Researcher: The target is a bacterial toxin of the RelE/ParE family, from a type II toxin-antitoxin system. Its site spans a helical face and neighbouring strands, and the starting design is a 92-residue minibinder.

Target: MNGWQLRFDKKAFRSLEKLSKPDRLRVRRFVDERLLSMDNPRALGKPLTGGLSGLWRYRIGNIRLVAQIRDDELIILVLKLGHRKEIYR

Starting binder: SKLYEAALFGEELIIVEIKDEKSLDKFLEKVPEKKREEVKKIVEEYLKKGEDFLVTLSKVKGKLYLAVFKVEEEKNSNPSIVSLSNVIKLNN

Modelled complex:
């Protein structure tokens, strides 16, 4: 019933190829079953601070997803996707 | 839906940016030989339009999927947004 849509930045999109199949399936399930089905996608994430202020982080097992939430367009724009050690550089 | 899931979340996923005939030819080397003409014809249509795009090749339960994604840049240090344009289940 909500109109949220997932989109990827090109760099984040390219990183999908580097995920293992199980990790890609976990991301898909999280997105489809939890993230896009909620009225407020922020509820599942943590706000980031400092140089990443305004962005939101989601935990999906060992995978971290960092997104910009665009309320006007109802878009969750994935900016980073990968293992936690690769995200916080 | 099911088609976008096959495009991104398959068992074997290859993502390639296609800019010209050379990058198309390199991508085709990764496509099974019997599917190459079908894939070439589809991707050439997008090359003719002159827009930036990415292609994916993904395998789900033995079936092969080709997807084309448009890349649209936003101004002033904004990210490039990737949007699904087409998904095609390639015949056996």
């Amino acid at each position: 019933m909500n109109g949220w849509q997932l989109r990827f930045d090109k760099k984040a999109f390219r990183s999908l190829e580097k995920l293992s199949k199980p990790d890609r399936l976990r991301v898909r399930r999280f997105v489809d079953e939890r993230l896009l089905s909620m009225d407020n996608p922020r509820a599942l994430g943590k706000p980031l601070t400092g140089g990443l202020s305004g962005l939101w982080r989601y935990r999906i097992g060992n995978i971290r997803l960092v997104a910009q939430i665009r309320d006007d367009e109802l878009i969750i724009l994935v900016l980073k996707l990968g293992h936690r050690k690769e995200i916080y550089r | 839906s099911k088609l976008y899931e096959a495009a991104l979340f398959g068992e074997e996923l290859i993502i390639v940016e296609i800019k010209d005939e050379k990058s198309l030819d390199k991508f085709l080397e990764k496509v099974p030989e019997k599917k190459r003409e079908e894939v070439k014809k589809i991707v050439e249509e997008y090359l003719k339009k002159g827009e930036d795009f990415l292609v994916t090749l993904s395998k789900v339960k033995g079936k092969l999927y080709l997807a084309v994604f448009k890349v649209e840049e936003e101004k002033n240090s904004n990210p490039s947004i990737v949007s699904l344009s087409n998904v095609i289940k390639l015949n056996n």

Modeller: Every structure and binding effect here is computed from modelled interfaces, not measured. The target's helices present F13, L16 and V27 among basic residues such as K10, R14, K21, R24 and R28, while its strands supply F8, R70, L77 and L79.

Researcher: Take binder substitutions F9→M and L54→V. Loop residue F9 rests on target R24, V27 and R28, and strand residue L54 on target K10 and F13. Does this mutant bind more tightly or more loosely than the start, our baseline?

Modeller: Neither; it is predicted to bind about as well, so the baseline stays. M9 touches only target R28, while V54 keeps both partners. Binder E17 gains a salt bridge to target R14, which may offset the lost packing.

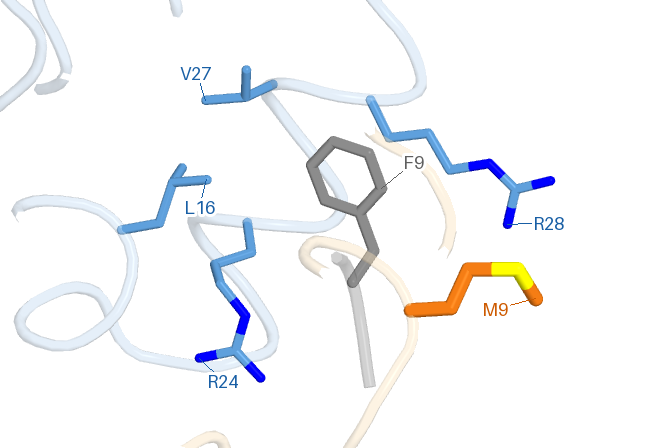
F9→M beside target L16, R24, V27 and R28, with the old side chain gray, the new one orange and target residues blue. Each close-up shows one of several predicted models, with close polar atoms joined by dashes; the text follows the consensus of the predictions, so the two can differ.

Researcher: Next are F9→D and I15→Y. I15, on the binder's first strand, lies against target F13, R14 and E17. Is affinity enhanced?

Modeller: No, predicted affinity is diminished. Y15 keeps those partners and adds hydrogen bonds to the target backbone. D9 forms a salt bridge with target R28 but leaves R24 and V27, and a charge may be poor compensation for the ring's nonpolar surface.

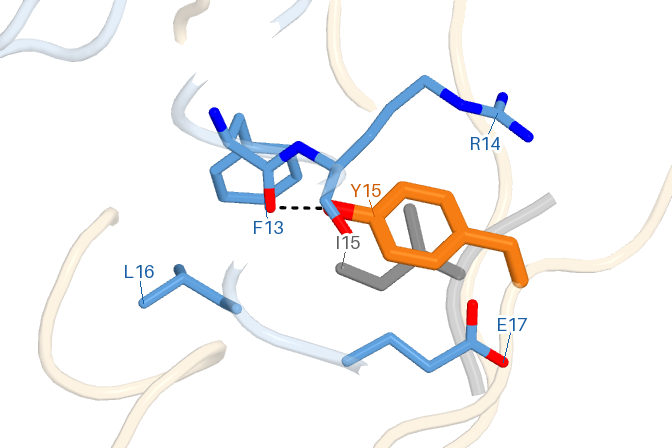
I15→Y with target F13, R14, L16 and E17.

Researcher: Consider E11→D, E17→D and N78→D. Strand residue E11 pairs with target K21, loop residue E17 with target K10, and N78 has no lasting contact. Does complementarity improve?

Modeller: Yes, modelled binding improves, and this becomes the baseline. D11 retains the salt bridge to target K21, D17 switches to target R14, and binder D52 picks up target K10. D78 finds no steady partner. The acids may now match this basic surface better, though no single substitution can take the credit.

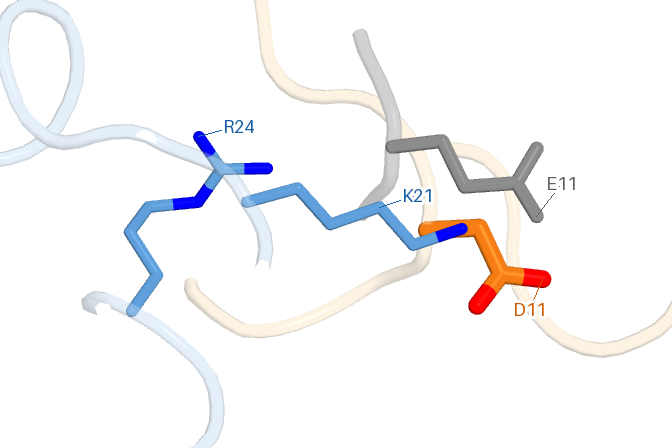
E11→D with target K21 and R24.

Researcher: Now F9→A and D52→E. F9 currently covers target L16, R24, V27 and R28, and loop residue D52 pairs with target K10. Is the change a help or a liability?

Modeller: It is predicted to be a major liability. E52 preserves the salt bridge, but A9 only grazes target K21 and R28. A methyl group probably leaves most of the ring's space empty.

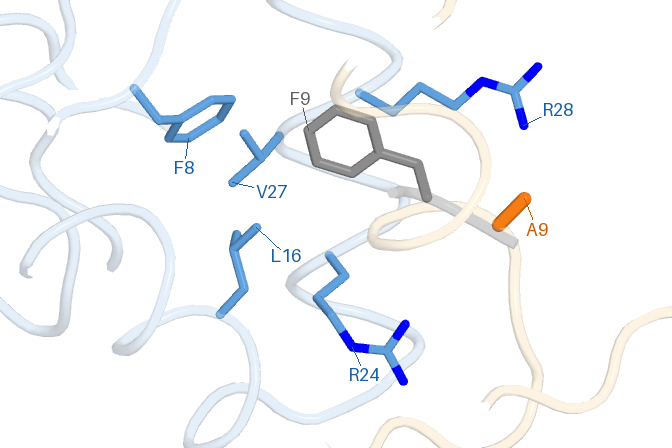
F9→A with target F8, L16, R24, V27 and R28.

Researcher: If D52→E goes in with P79→I, is the complex more or less stable? P79 sits in a binder loop against target D9, L77 and L79.

Modeller: More stable in the predictions, and both are carried forward. I79 keeps the same neighbours, and its branched side chain plausibly suits the two leucines. E52 still pairs with target K10, and binder E5 gains a salt bridge to target R28. The presence of E52 here also points to alanine as the previous mutant's problem.

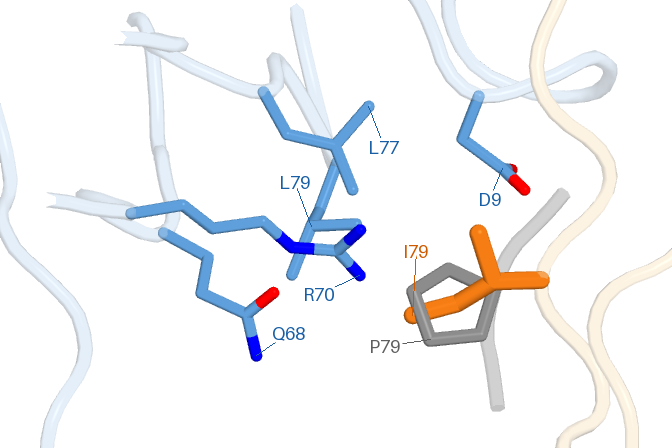
P79→I with target D9, Q68, R70, L77 and L79.

Researcher: Would G10→A and F69→Y leave binding unaffected? The backbone of loop residue G10 hydrogen-bonds to target R24, and strand residue F69 leans on target F13.

Modeller: Yes, it is expected to be essentially unaffected, and the baseline is retained. Both contacts survive, presumably because alanine offers the same backbone and tyrosine the same ring.

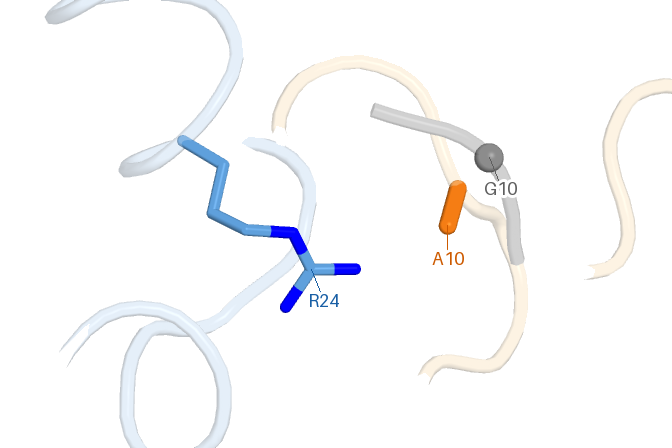
G10→A with target R24.

Researcher: What about I15→L with V82→W? I15 contacts target F13, R14 and E17. V82, on the binder's fourth strand, pairs its backbone with target F8 and touches K10 and F13. Tighter or looser?

Modeller: Far looser, according to the model. W82 keeps those contacts and adds a hydrogen bond to the backbone of target K10, but L15 retains only target E17. The bulky indole may disturb the packing around target F13, though the leucine could contribute too.

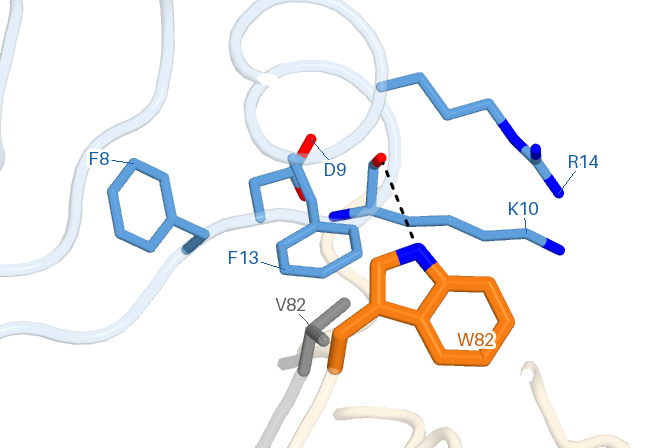
V82→W with target F8, D9, K10, F13 and R14.

Researcher: Then L13→I and D78→R. Strand residue L13 lies on target L16 and R24, and loop residue D78 now makes a backbone hydrogen bond to target K11. Does affinity rise?

Modeller: No, computed affinity falls sharply, and the binder docks differently. I13 ends up at target Q68, and R78 by target N2, W4, L6 and L36. Reversing a charge near a basic surface, or branching the side chain at 13 closer to the backbone, could each unsettle the original arrangement.

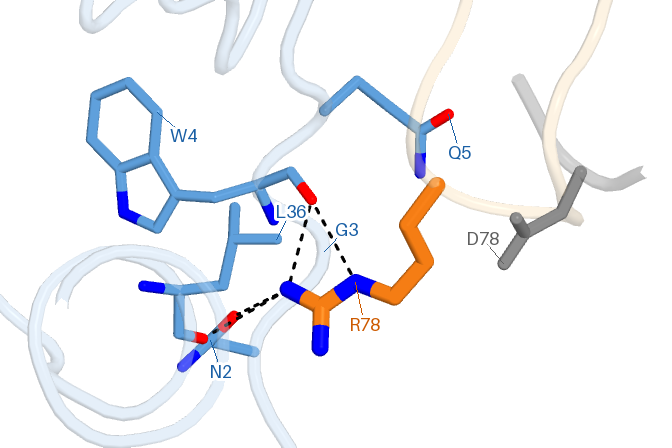
D78→R with target N2, G3, W4, Q5 and L36, the old binder overlaid on the new pose.

Researcher: Neither A7, in the binder's first helix, nor V16, on its first strand, touches the target steadily. Do A7→L and V16→R improve the fit?

Modeller: Yes, predicted binding improves, making this the baseline. R16 forms a salt bridge with target E17, an acid amid the basic residues. L7 makes no steady contact, yet binder Y4 now meets target R7 and F8, and binder E5 exchanges target R28 for L6. The new charge pair and a resettled helix may both help.

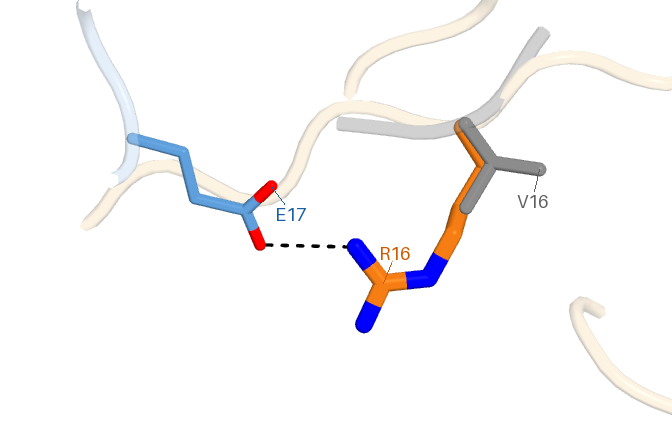
V16→R with target E17.

Researcher: Take D11→A, L13→F and L54→G. D11 pairs with target K21, L13 covers target L16 and R24, and L54 now touches target F13 and R14. Benefit or liability?

Modeller: A severe liability in the predictions. A11 keeps only a backbone hydrogen bond to target R24, and binder F13 and G54 have no lasting contacts. Binder E12 takes over target K21, but that apparently cannot make up for the lost nonpolar packing.

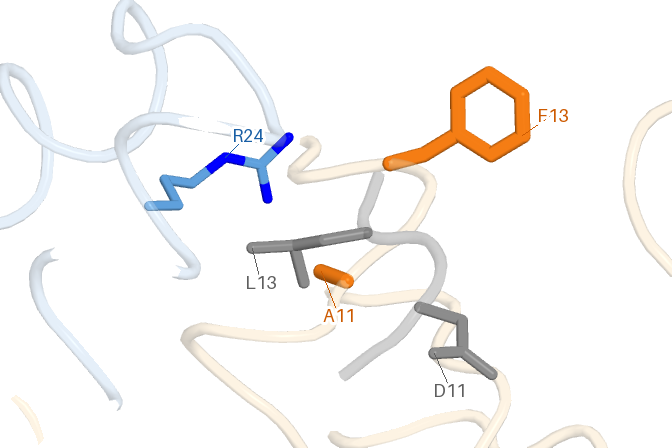
D11→A and L13→F with target R24, the old binder overlaid on the new pose.

Researcher: How does stability respond to F69→L and I79→Q? F69 contacts target F13, and I79 target L77 and L79.

Modeller: The modelled complex is less stable. L69 still reaches target F13. Q79 hydrogen-bonds to target R70 but loses L77, and binder Y4 loses contacts with target R7 and F8. A polar amide probably suits the leucine patch less well.

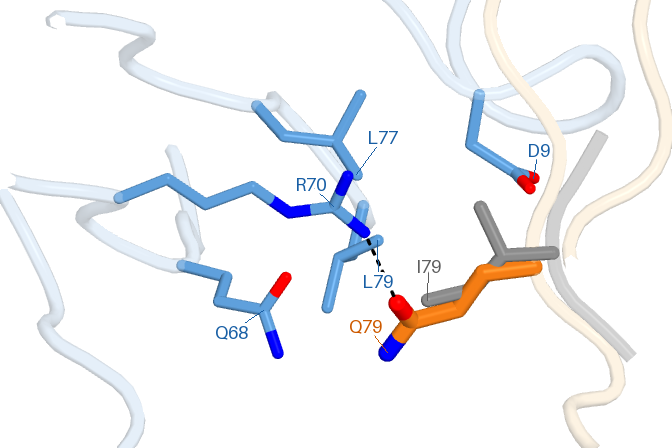
I79→Q with target D9, Q68, R70, L77 and L79.

Researcher: Would I15→L with V82→I leave binding unchanged? I15 lies on target F13, R14 and E17, and V82 on target K10 and F13.

Modeller: No, binding is expected to drop. Both keep their partners, and I82 adds packing on target F8. Binder L54 loses target R14 and binder V71 loses target K10, but the contacts offer no clear explanation.

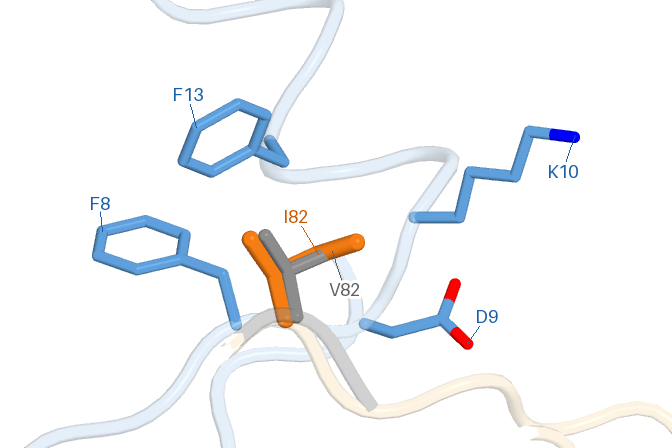
V82→I with target F8, D9, K10 and F13.

Researcher: Next come L8→M, F69→V and S80→R. Helix residue L8 touches target F8, F13 and L16, F69 touches target F13, and strand residue S80 makes backbone hydrogen bonds with target D9 and K10. Is the grip tighter or looser?

Modeller: Looser, by prediction. M8 keeps only target F13, which V69 also still touches. R80 preserves the backbone bonds but puts a positive charge beside target K10. Repulsion and thinner packing are both plausible causes.

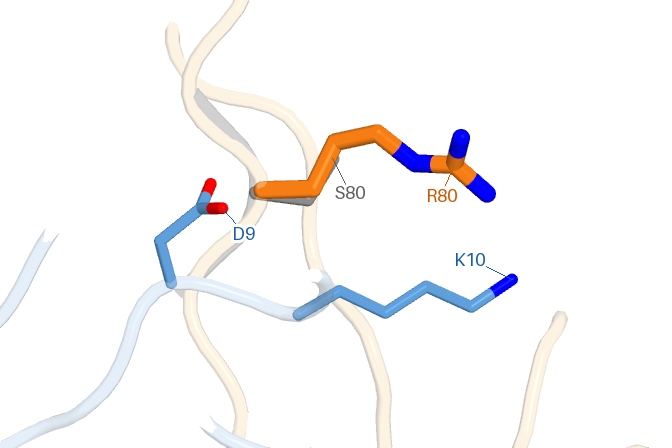
S80→R with target D9 and K10.

Researcher: Does F9→M with I15→L enhance affinity? F9 now spans target L6, F8, L16, R24, V27 and R28, and I15 lies on target F13, R14 and E17.

Modeller: No, computed affinity is diminished. M9 touches only target L25 and R28, and L15 trades packing on target E17 for a backbone hydrogen bond. Methionine was tolerated earlier, so either the ring matters more in this baseline or the fault lies with L15, which accompanies a decline each time it appears.

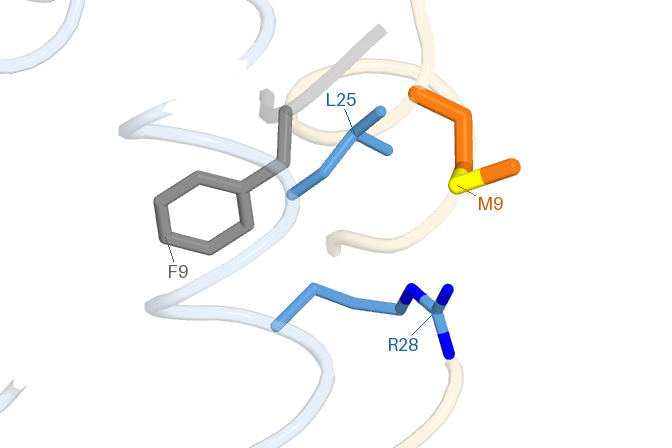
F9→M with target L25 and R28, the old binder overlaid on the new pose.

Researcher: Consider L7→A, I15→R and I79→P. L7 has no steady contact, I15 covers target F13, R14 and E17, and I79 target L77 and L79. Does complementarity improve?

Modeller: No, predicted binding worsens greatly. A7 makes no steady contact either, and P79 touches both leucines and target D9. R15 loses target R14, perhaps through charge repulsion. The mutant also undoes two adopted substitutions, so arginine may not be solely responsible.

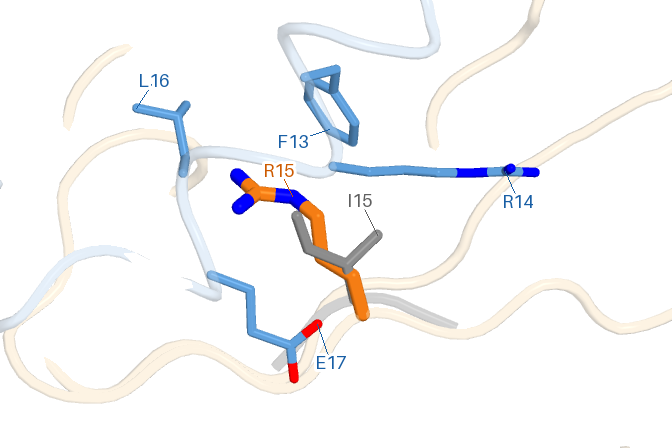
I15→R with target F13, R14, L16 and E17.

Researcher: Now F9→W, E12→A and E74→F. F9 covers the patch from target L6 to R28, strand residue E12 brushes target R24, and loop residue E74 pairs with target R70. Gain or liability?

Modeller: A large liability in the model. W9 loses target L6 and F8, A12 has no lasting contact, and F74 rests on target R70 without the salt bridge. An oversized ring and the removal of two acids from a basic interface could both contribute.

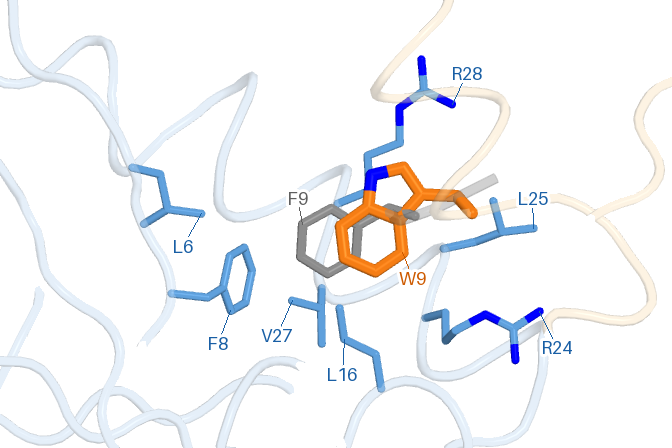
F9→W with target L6, F8, L16, R24, V27 and R28, and nearby L25.

Researcher: Which design is best overall?

Modeller: The one carrying A7→L, E11→D, V16→R, E17→D, D52→E, N78→D and P79→I. It is predicted to bind far better than the start, with a confidently modelled interface.

Final binder: SKLYEALLFGDELIIRDIKDEKSLDKFLEKVPEKKREEVKKIVEEYLKKGEEFLVTLSKVKGKLYLAVFKVEEEKNSDISIVSLSNVIKLNN

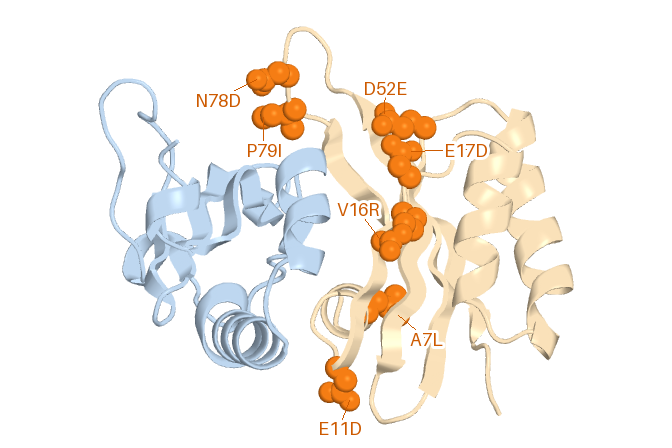
The final complex, with the target pale blue, the binder pale orange and side chains differing from the start as orange spheres.

Researcher: What does this target want from a binder?

Modeller: The predictions favor a well-fitted nonpolar centre. Binder F9 covers the patch around target L16 and V27, helped by L8 and L13. Binder L8, I15, L54, F69 and V82 surround target F13, and I79 lies on target L77 and L79. The backbones of binder S80 and V82 pair with target residues 8 to 10.

They also favor matched charges around that centre: binder D11, E52 and E74 facing target K21, K10 and R70, and binder R16 facing target E17. Alanine at binder position 10 and tyrosine at 69 appear tolerated.

Since substitutions came in groups, the warnings are inferences. The predictions argue against small or charged residues at binder position 9, tryptophan at 9 or 82, replacing L13 or I15, glutamine at 79, and arginine at 15, 78 or 80, near the target's own positive charges.